The target is a NIPSNAP domain-containing protein from a Chloroflexota bacterium.

Target sequence: MYRYRAYQQVIYGRFNEFLKAWQELSAISRKKGWPEPSVWTPTVGTANEAVVEVEFQNLAAFQSYSDAFQSDAEAMKLFRGTAEIVVQGSAHDEIVEQVTKPLA

Starting nanobody, numbered sequentially along the chain: QVQLQESGGGLVQAGGSLRLSCTTSGFPAVLYQISWFRQAPGEEREFVGEIARMFFWTRYADSVKGRFTISRDNAKNTFYLQMNSLKTEDTAVYYCARRRNSRGSPSDAEAYAPWGQGTQVTVSS

Backbone model:
């Protein structure tokens, strides 16, 4: 199990716009059969940070999602709109793998 | 191991265009976050721009905004730097580099390994 996490600092006062864009992106994801993103904000941590997380079974699924997303005009328009309300240079990402497994 | 190789450098007249390529090996290109840097003779390496892994976050140095575009083709394990409206001040060795640490400033050269060997771009007046 893998998780992709995109971190960014949302410009103060613009969080509701950011959330709305990702709610629309989640709706597109459901329609297209893509993994749905979840959005997280810290209860304790960096103020104004938002984390967009998507879960994948394997890295091939991550590549397929990445290629499909970047080829979709509606998704890209919404995503590019979020770039205007994020602090420039604040974005970074990671891919993590679950190393613990549920007991059978 | 992870390896990077730049290509596409050369001599071009001011106002012209050139596209550099950075071919990766070792891991699938989709896992790479790549930046382009450049170094003129006697200067420190200068950040040119970056591209994220999945969502196409791109960021550019002010000196190249609107003229340079970074893109990727994951199927070909290749990243591109499209350089338009070239100026003599763009003359430099251009490097691609993989970001090892996804946190901190994208312009911090210490955060990158490996580096490509570099490709020379010369812009004549």
């Amino acid at each position: 199990m893998y998780r992709y996490r995109a971190y960014q600092q949302v410009i103060y006062g613009r969080f509701n716009e950011f959330l709305k864009a990702w709610q629309e992106l989640s709706a597109i994801s459901r329609k297209k059969g893509w993994p749905e993103p979840s959005v997280w904000t810290p209860t304790v941590g960096t103020a104004n940070e938002a984390v967009v997380e998507v879960e994948f079974q394997n890295l091939a699924a991550f590549q397929s999602y990445s290629d499909a997303f970047q080829s979709d005009a509606e998704a890209m328009k919404l995503f590019r709109g979020t770039a205007e309300i994020v602090v420039q240079g604040s974005a970074h990402d990671e891919i993590v793998e679950q190393v613990t497994k549920p007991l059978a | 191991q992870v390896q990077l190789q730049e290509s596409g450098g050369g001599l071009v007249q001011a106002g012209g265009s050139l596209r550099l390529s950075c071919t990766t090996s070792g891991f699938p290109a989709v896992l790479y976050q790549i930046s382009w840097f450049r170094q003129a003779p006697g200067e420190e390496r200068e950040f040119v721009g970056e591209i994220a892994r999945m969502f196409f976050w791109t960021r550019y140095a002010d000196s190249v905004k609107g003229r340079f575009t970074i893109s990727r083709d994951n199927a070909k394990n290749t990243f591109y730097l499209q350089m338009n409206s070239l100026k003599t001040e763009d003359t430099a060795v251009y490097y691609c580099a993989r970001r090892r640490n996804s946190r901190g400033s994208p312009s911090d050269a210490e955060a990158y390994a490996p580096w490509g060997q570099g490709t020379q771009v010369t812009v004549s007046s």

All structures and outcomes here are computed predictions, with no measured affinities behind them.

## Variant 1: V30A

Q: What happens when V30A shortens a side chain in the binder's CDR1 loop?

A: Predicted binding is essentially unchanged. Val30 rests against the target's helical Phe62 and Gln63, whereas Ala30 reaches only Gln63, so the extra methyl groups seem to contribute little. The starting design remains the parent, the best design so far.

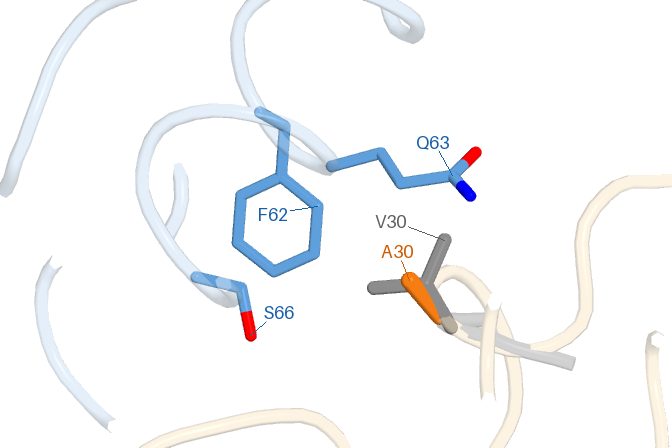
V30A beside target Phe62, Gln63 and Ser66, with the old side chain gray, the new one orange and target residues blue. These views use one predicted model apiece and draw its polar contacts as dashes; the text goes by what most predictions agree on, which may be fewer bonds.

## Variant 2: V30T and M54Y

Q: How does V30T fare together with M54Y in CDR2?

A: Predicted affinity is lower, and the parent stays. Its Met54 lies among target Tyr4, Phe62, Tyr65 and Ser66, where a rigid tyrosine ring might not fit. However, the variant cannot be placed reliably on the target, and neither change can be singled out.

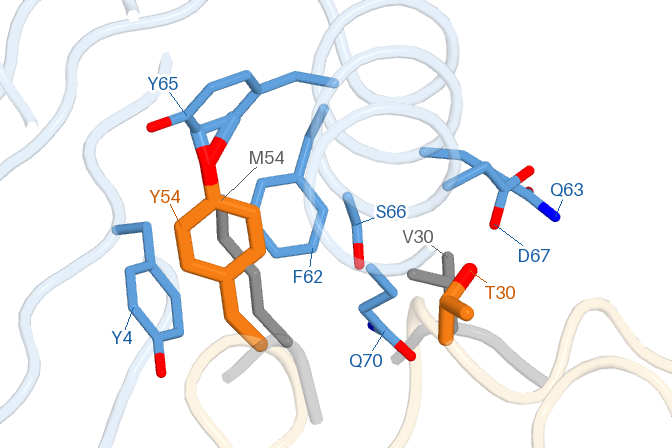
M54Y and V30T with target residues including Tyr4, Phe62, Gln63 and Tyr65.

## Variant 3: R53Y

Q: What follows when R53Y trades a charge in CDR2 for an aromatic ring?

A: The change is predicted to be tolerated, with no gain, and is not kept. The binder loses its salt bridge to target Asp93, but Tyr53 retains the backbone hydrogen bond and lies along the target strand from Asp93 to Ile95. Broader packing may compensate for the charge, although the binder also shifts position.

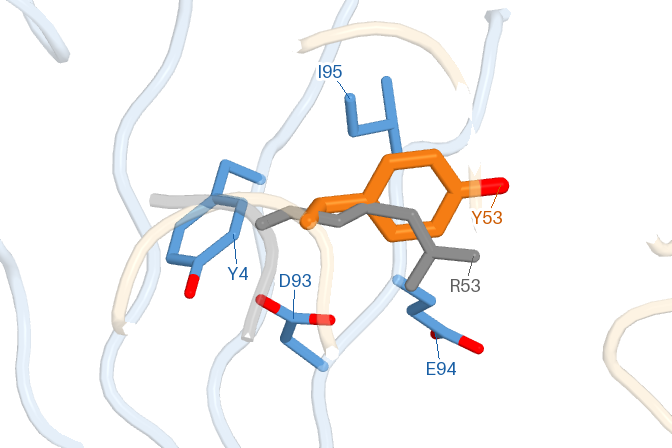
R53Y with target Tyr4, Asp93, Glu94 and Ile95.

## Variant 4: V30A and L31V

Q: What if V30A and L31V shrink neighbouring CDR1 residues together?

A: Predicted binding is improved, making this the new parent. Leu31 touches only Leu59 on the target, while Val31 also meets Phe62 and Ile95. The backbones of binder Ala29 and Ala30 now hydrogen-bond to target Gln63, and binder Pro28 settles against Leu59 and Gln63.

Since V30A alone makes little difference, L31V probably matters, by itself or in combination. A shorter side chain may let the loop approach the helix.

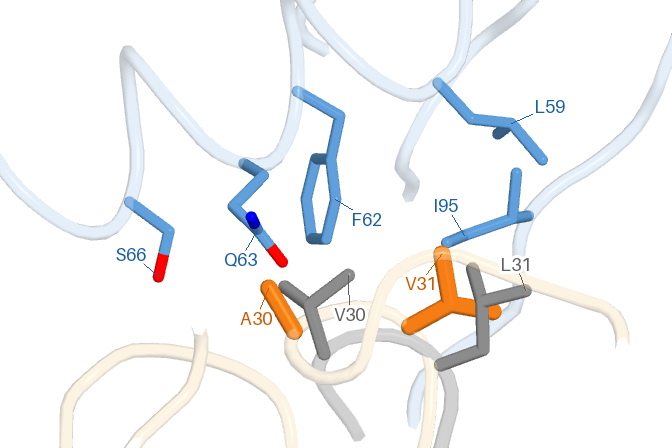
V30A and L31V with target Leu59, Phe62, Gln63, Ser66 and Ile95.

## Variant 5: W57Y and T58P

Q: What do W57Y and T58P do in CDR2?

A: The pair is predicted to be advantageous, and both are carried forward. Trp57 leans on target Phe79; Tyr57 extends this contact to Arg80 and Ala83 and hydrogen-bonds to the Arg80 backbone. Binder position 58 has no lasting contact before or after, though proline could stiffen the loop. Either change may be responsible.

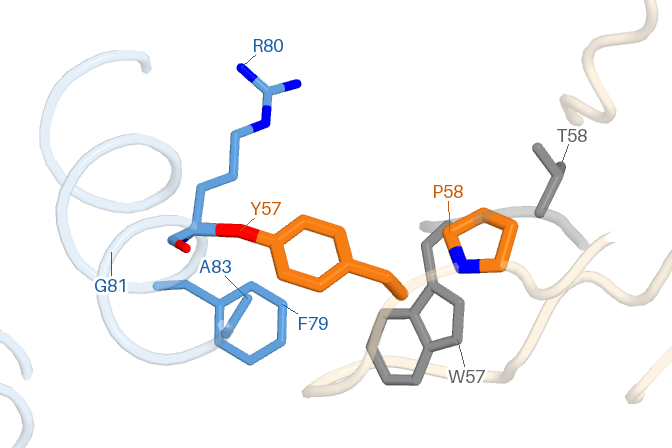
W57Y and T58P with target Phe79, Arg80, Gly81 and Ala83.

## Variant 6: V31L and M54I

Q: How does the parent respond to V31L combined with M54I?

A: Predicted binding is reduced, so neither is kept. Leu31 exchanges target Ile95 for Phe62, and binder Phe27 and Pro28 lose their hold on the helix around Leu59. Ile54 meanwhile gives up methionine's packing and backbone hydrogen bond with target Tyr4. This variant alone cannot separate these losses.

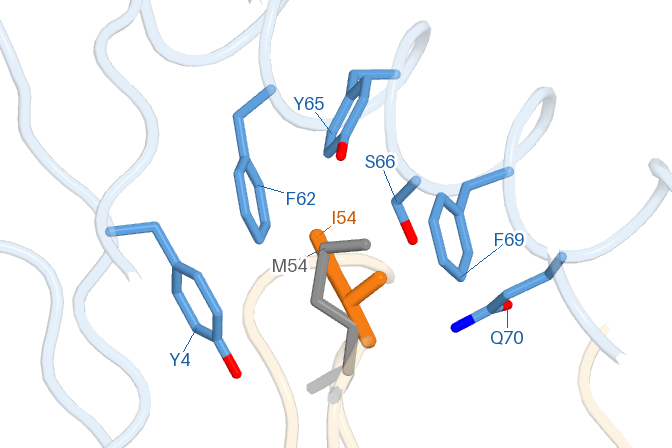
M54I with target Tyr4, Phe62, Tyr65, Ser66, Phe69 and Gln70.

## Variant 7: A52G

Q: What is the effect of A52G, which removes a methyl group from CDR2?

A: Predicted affinity is higher, and Gly52 joins the parent. Neither alanine nor glycine here touches the target consistently, so direct contacts do not explain the result. Glycine may let the loop adjust: binder Arg53 gains target Phe62, Tyr57 gains target Thr82, and the backbone hydrogen bond to target Tyr4 passes from Met54 to Phe55.

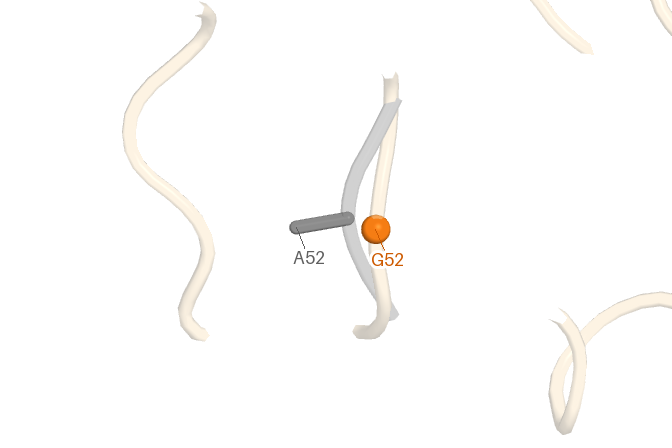
A52G, with no target residue near enough to be drawn.

## Variant 8: A29H and F56K

Q: What comes of A29H in CDR1 together with F56K in CDR2?

A: They are predicted to diminish binding sharply, and the parent stands. His29 preserves the backbone hydrogen bond to target Gln63. Binder Phe56 only grazes target Phe79, whereas Lys56 lies against target Asp93, and binder Arg53 loses its packing there. Lysine might compete for that acidic residue, but these modest differences do not clearly explain so large a drop or rule out His29.

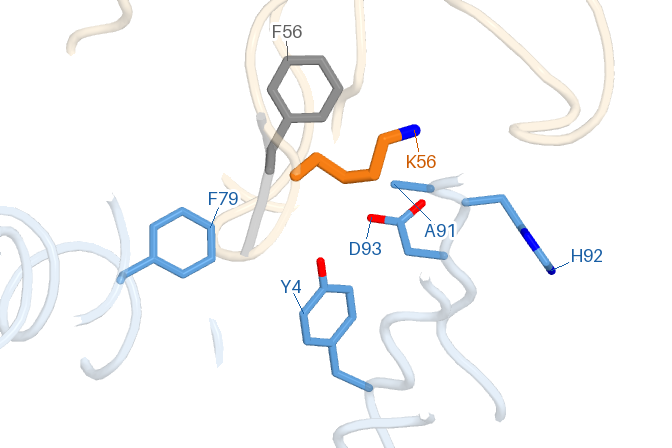
F56K with target Tyr4, Phe79, Ala91, His92 and Asp93.

## Variant 9: R53A

Q: What happens when R53A puts a small, neutral residue at position 53?

A: Predicted affinity is far lower, so arginine stays. Arg53 lies against target Tyr4, Phe62, Asp93 and Ile95 and forms a salt bridge with Asp93. Ala53 manages only contact with Phe62 and a backbone hydrogen bond to Asp93. Because tyrosine is tolerated in the starting design, the missing bulk may matter more than the missing charge.

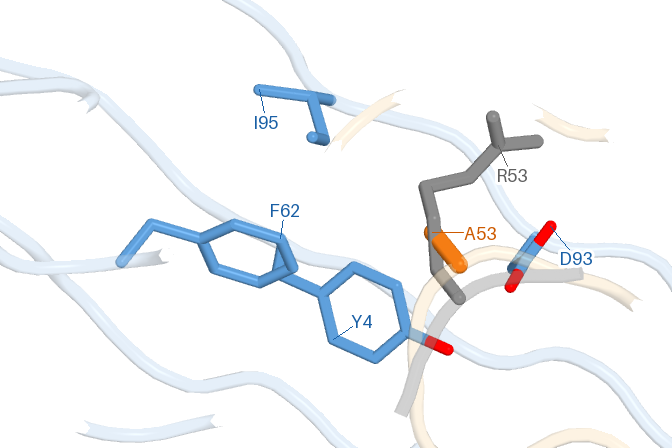
R53A with target Tyr4, Phe62, Asp93 and Ile95.

## Variant 10: V31M

Q: How does V31M, with its longer, flexible side chain, affect the binder?

A: The change is predicted to be damaging and is dropped. Met31 keeps target Leu59 and Ile95 and adds Phe62, yet binder Phe27 and Pro28 come away from Leu59. The same loss accompanies Leu31 in variant 6, suggesting that a longer residue props CDR1 off the helix.

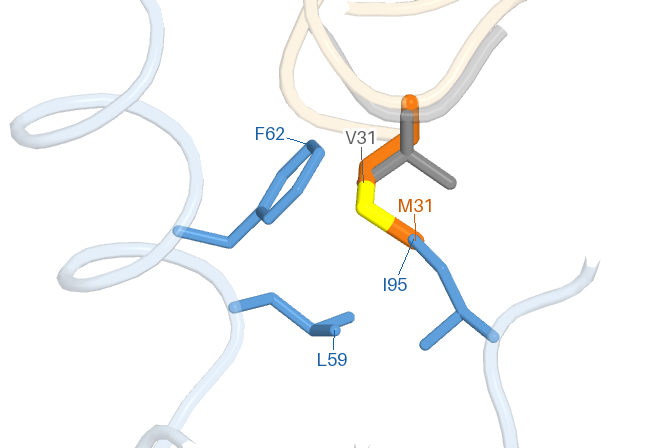
V31M with target Leu59, Phe62 and Ile95.

## Variant 11: Y57L

Q: What if Y57L replaces this CDR2 ring with an aliphatic side chain?

A: Predicted binding is about the same, and the parent keeps Tyr57. Leu57 holds on to target Phe79 and picks up Arg80, but loses Thr82, Ala83, Val86 and Ala91, including the hydrogen bond to Thr82. That bond thus appears dispensable, perhaps because binder Phe56 makes new contacts along target Ala91 to Asp93.

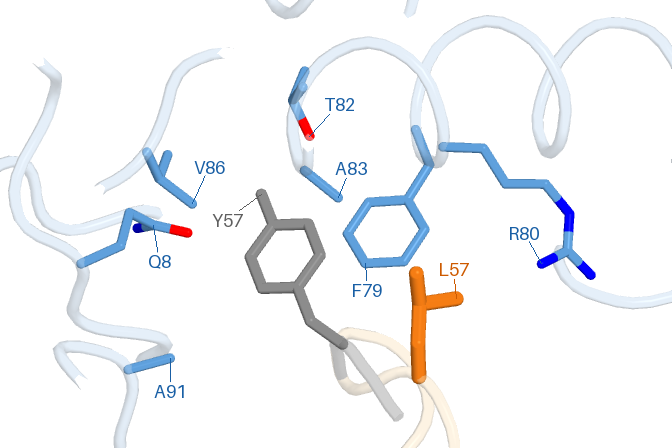
Y57L with target residues including Phe79, Arg80, Thr82, Ala83 and Val86.

## Variant 12: P28T and F55P

Q: What results from P28T in CDR1 and F55P in CDR2?

A: Predicted binding is greatly reduced, and both are discarded. Phe55 reaches a hydrophobic pocket formed by target Tyr4, Ala6, Trp22, Val52, Val54, Phe69 and Phe79. Pro55 meets only Phe69, Gln70, Met76 and Phe79, and loses the backbone hydrogen bond to Tyr4.

Emptying the pocket is a plausible cause, but P28T may contribute. Although Thr28 still touches target Leu59 and Gln63, the CDR1 backbone no longer hydrogen-bonds to Gln63.

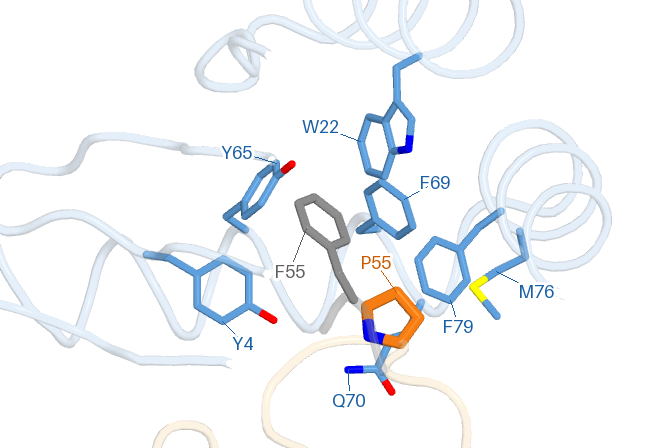
F55P with target residues including Tyr4, Trp22, Phe69, Met76 and Phe79.

## Variant 13: M54S and F55P

Q: How does F55P fare when paired with M54S instead?

A: Predicted affinity is again far lower, leaving the parent in place. Pro55 misses the pocket's interior as before. Small, polar Ser54 merely brushes target Gln70, abandoning methionine's contacts with Tyr4, Phe62, Tyr65 and Ser66. Suspicion falls on F55P as the shared change, though it is never tested alone.

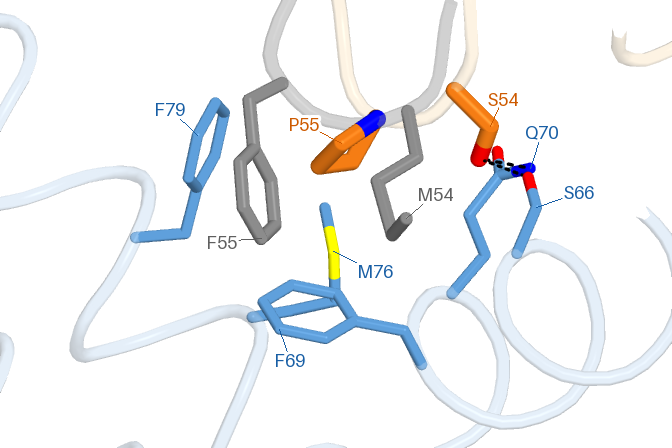
F55P and M54S, with the old binder laid onto the new pose, beside target Ser66, Phe69, Gln70, Met76 and Phe79.

## Variant 14: M54L

Q: What does M54L do by putting a branched hydrophobic residue at position 54?

A: It is predicted to boost binding and enters the parent. Leu54 retains target Tyr4, Phe62, Tyr65 and Ser66, adding Phe69 and a backbone hydrogen bond to Gln70, while binder Arg53 loses some packing. Leucine is similar in size to methionine but less flexible, which may suit this largely aromatic surface.

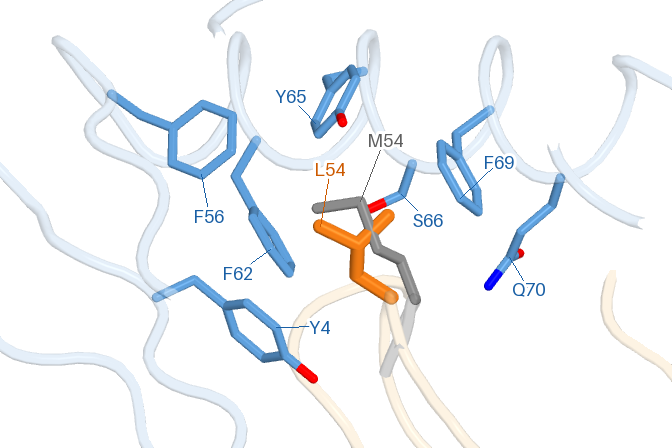
M54L with target residues including Tyr4, Phe62, Tyr65, Phe69 and Gln70.

## Variant 15: Q33H

Q: What is the effect of Q33H, an exchange of polar residues in CDR1?

A: Predicted binding is effectively unchanged, and Gln33 stays. Glutamine only skims target Asp93, and histidine makes no persistent contact, so the position seems peripheral. Elsewhere, binder Phe56 gains contacts while Leu54 loses its hydrogen bond to target Gln70.

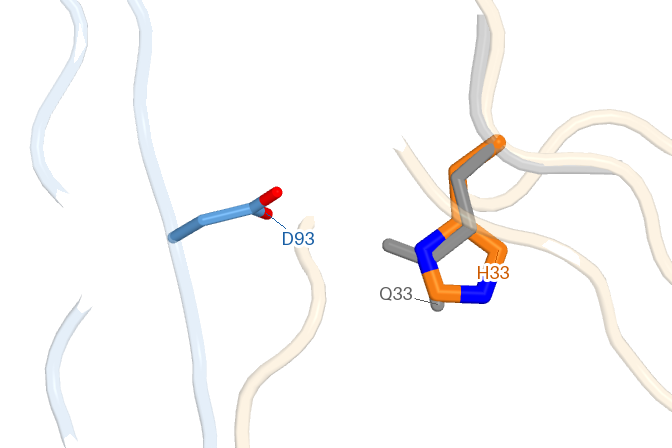
Q33H with target Asp93.

## Variant 16: L54I

Q: What happens when L54I moves the side chain's branch point?

A: The change is predicted to be tolerated, without displacing the parent. Ile54 rests on the same target residues as Leu54, though the backbone hydrogen bond to Gln70 disappears. Hydrophobic fit therefore seems more important than that bond. The result also points toward V31L as the liability in variant 6, although the parents differ.

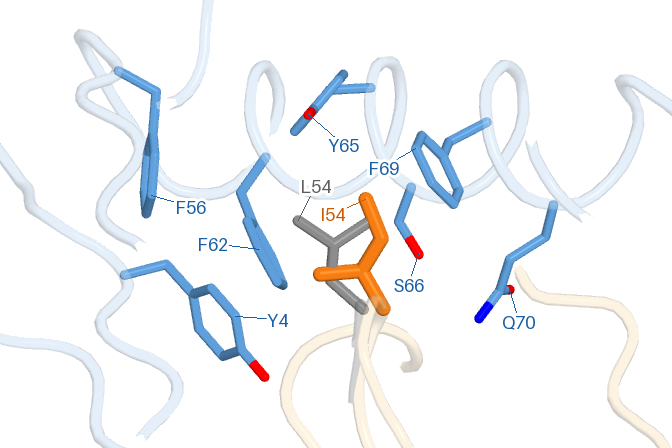
L54I with target residues including Tyr4, Phe62, Tyr65, Phe69 and Gln70.

## The overall best design

Variant 14 ranks highest, with predicted binding far better than that of the starting design. It carries V30A, L31V, A52G, M54L, W57Y and T58P, and its interface is modelled with confidence.

Its sequence: QVQLQESGGGLVQAGGSLRLSCTTSGFPAAVYQISWFRQAPGEEREFVGEIGRLFFYPRYADSVKGRFTISRDNAKNTFYLQMNSLKTEDTAVYYCARRRNSRGSPSDAEAYAPWGQGTQVTVSS

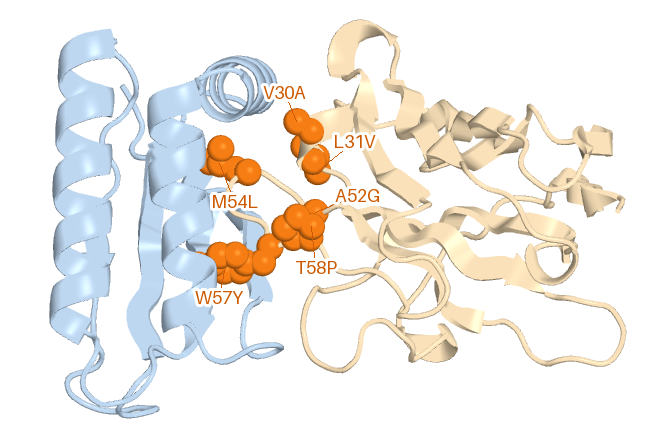
The whole complex, with the target pale blue, the binder pale orange and side chains that differ from the start as orange spheres.

## What this target wants

The predictions favor a hydrophobic core in CDR2: phenylalanine at 55 in the pocket lined by target Trp22 and Phe79, and leucine or isoleucine at 54 against target Phe62, Tyr65 and Phe69. Binder position 53 appears to need a large side chain beside target Asp93 and Ile95. Glycine is preferred to alanine at 52, and tyrosine or leucine serves at 57 alongside Pro58.

In CDR1, compact Ala30 and Val31 are favored, apparently letting the backbone hydrogen-bond to target Gln63. In CDR3, Ser102 and Arg103 contact target His92, and framework Asn74 hydrogen-bonds to target Asp67, but these positions are untested.

The predictions argue against longer residues at binder position 31 and alanine at 53. They also disfavor the combinations containing Pro55, Lys56, Ser54 or Tyr54, although none of these is assessed alone.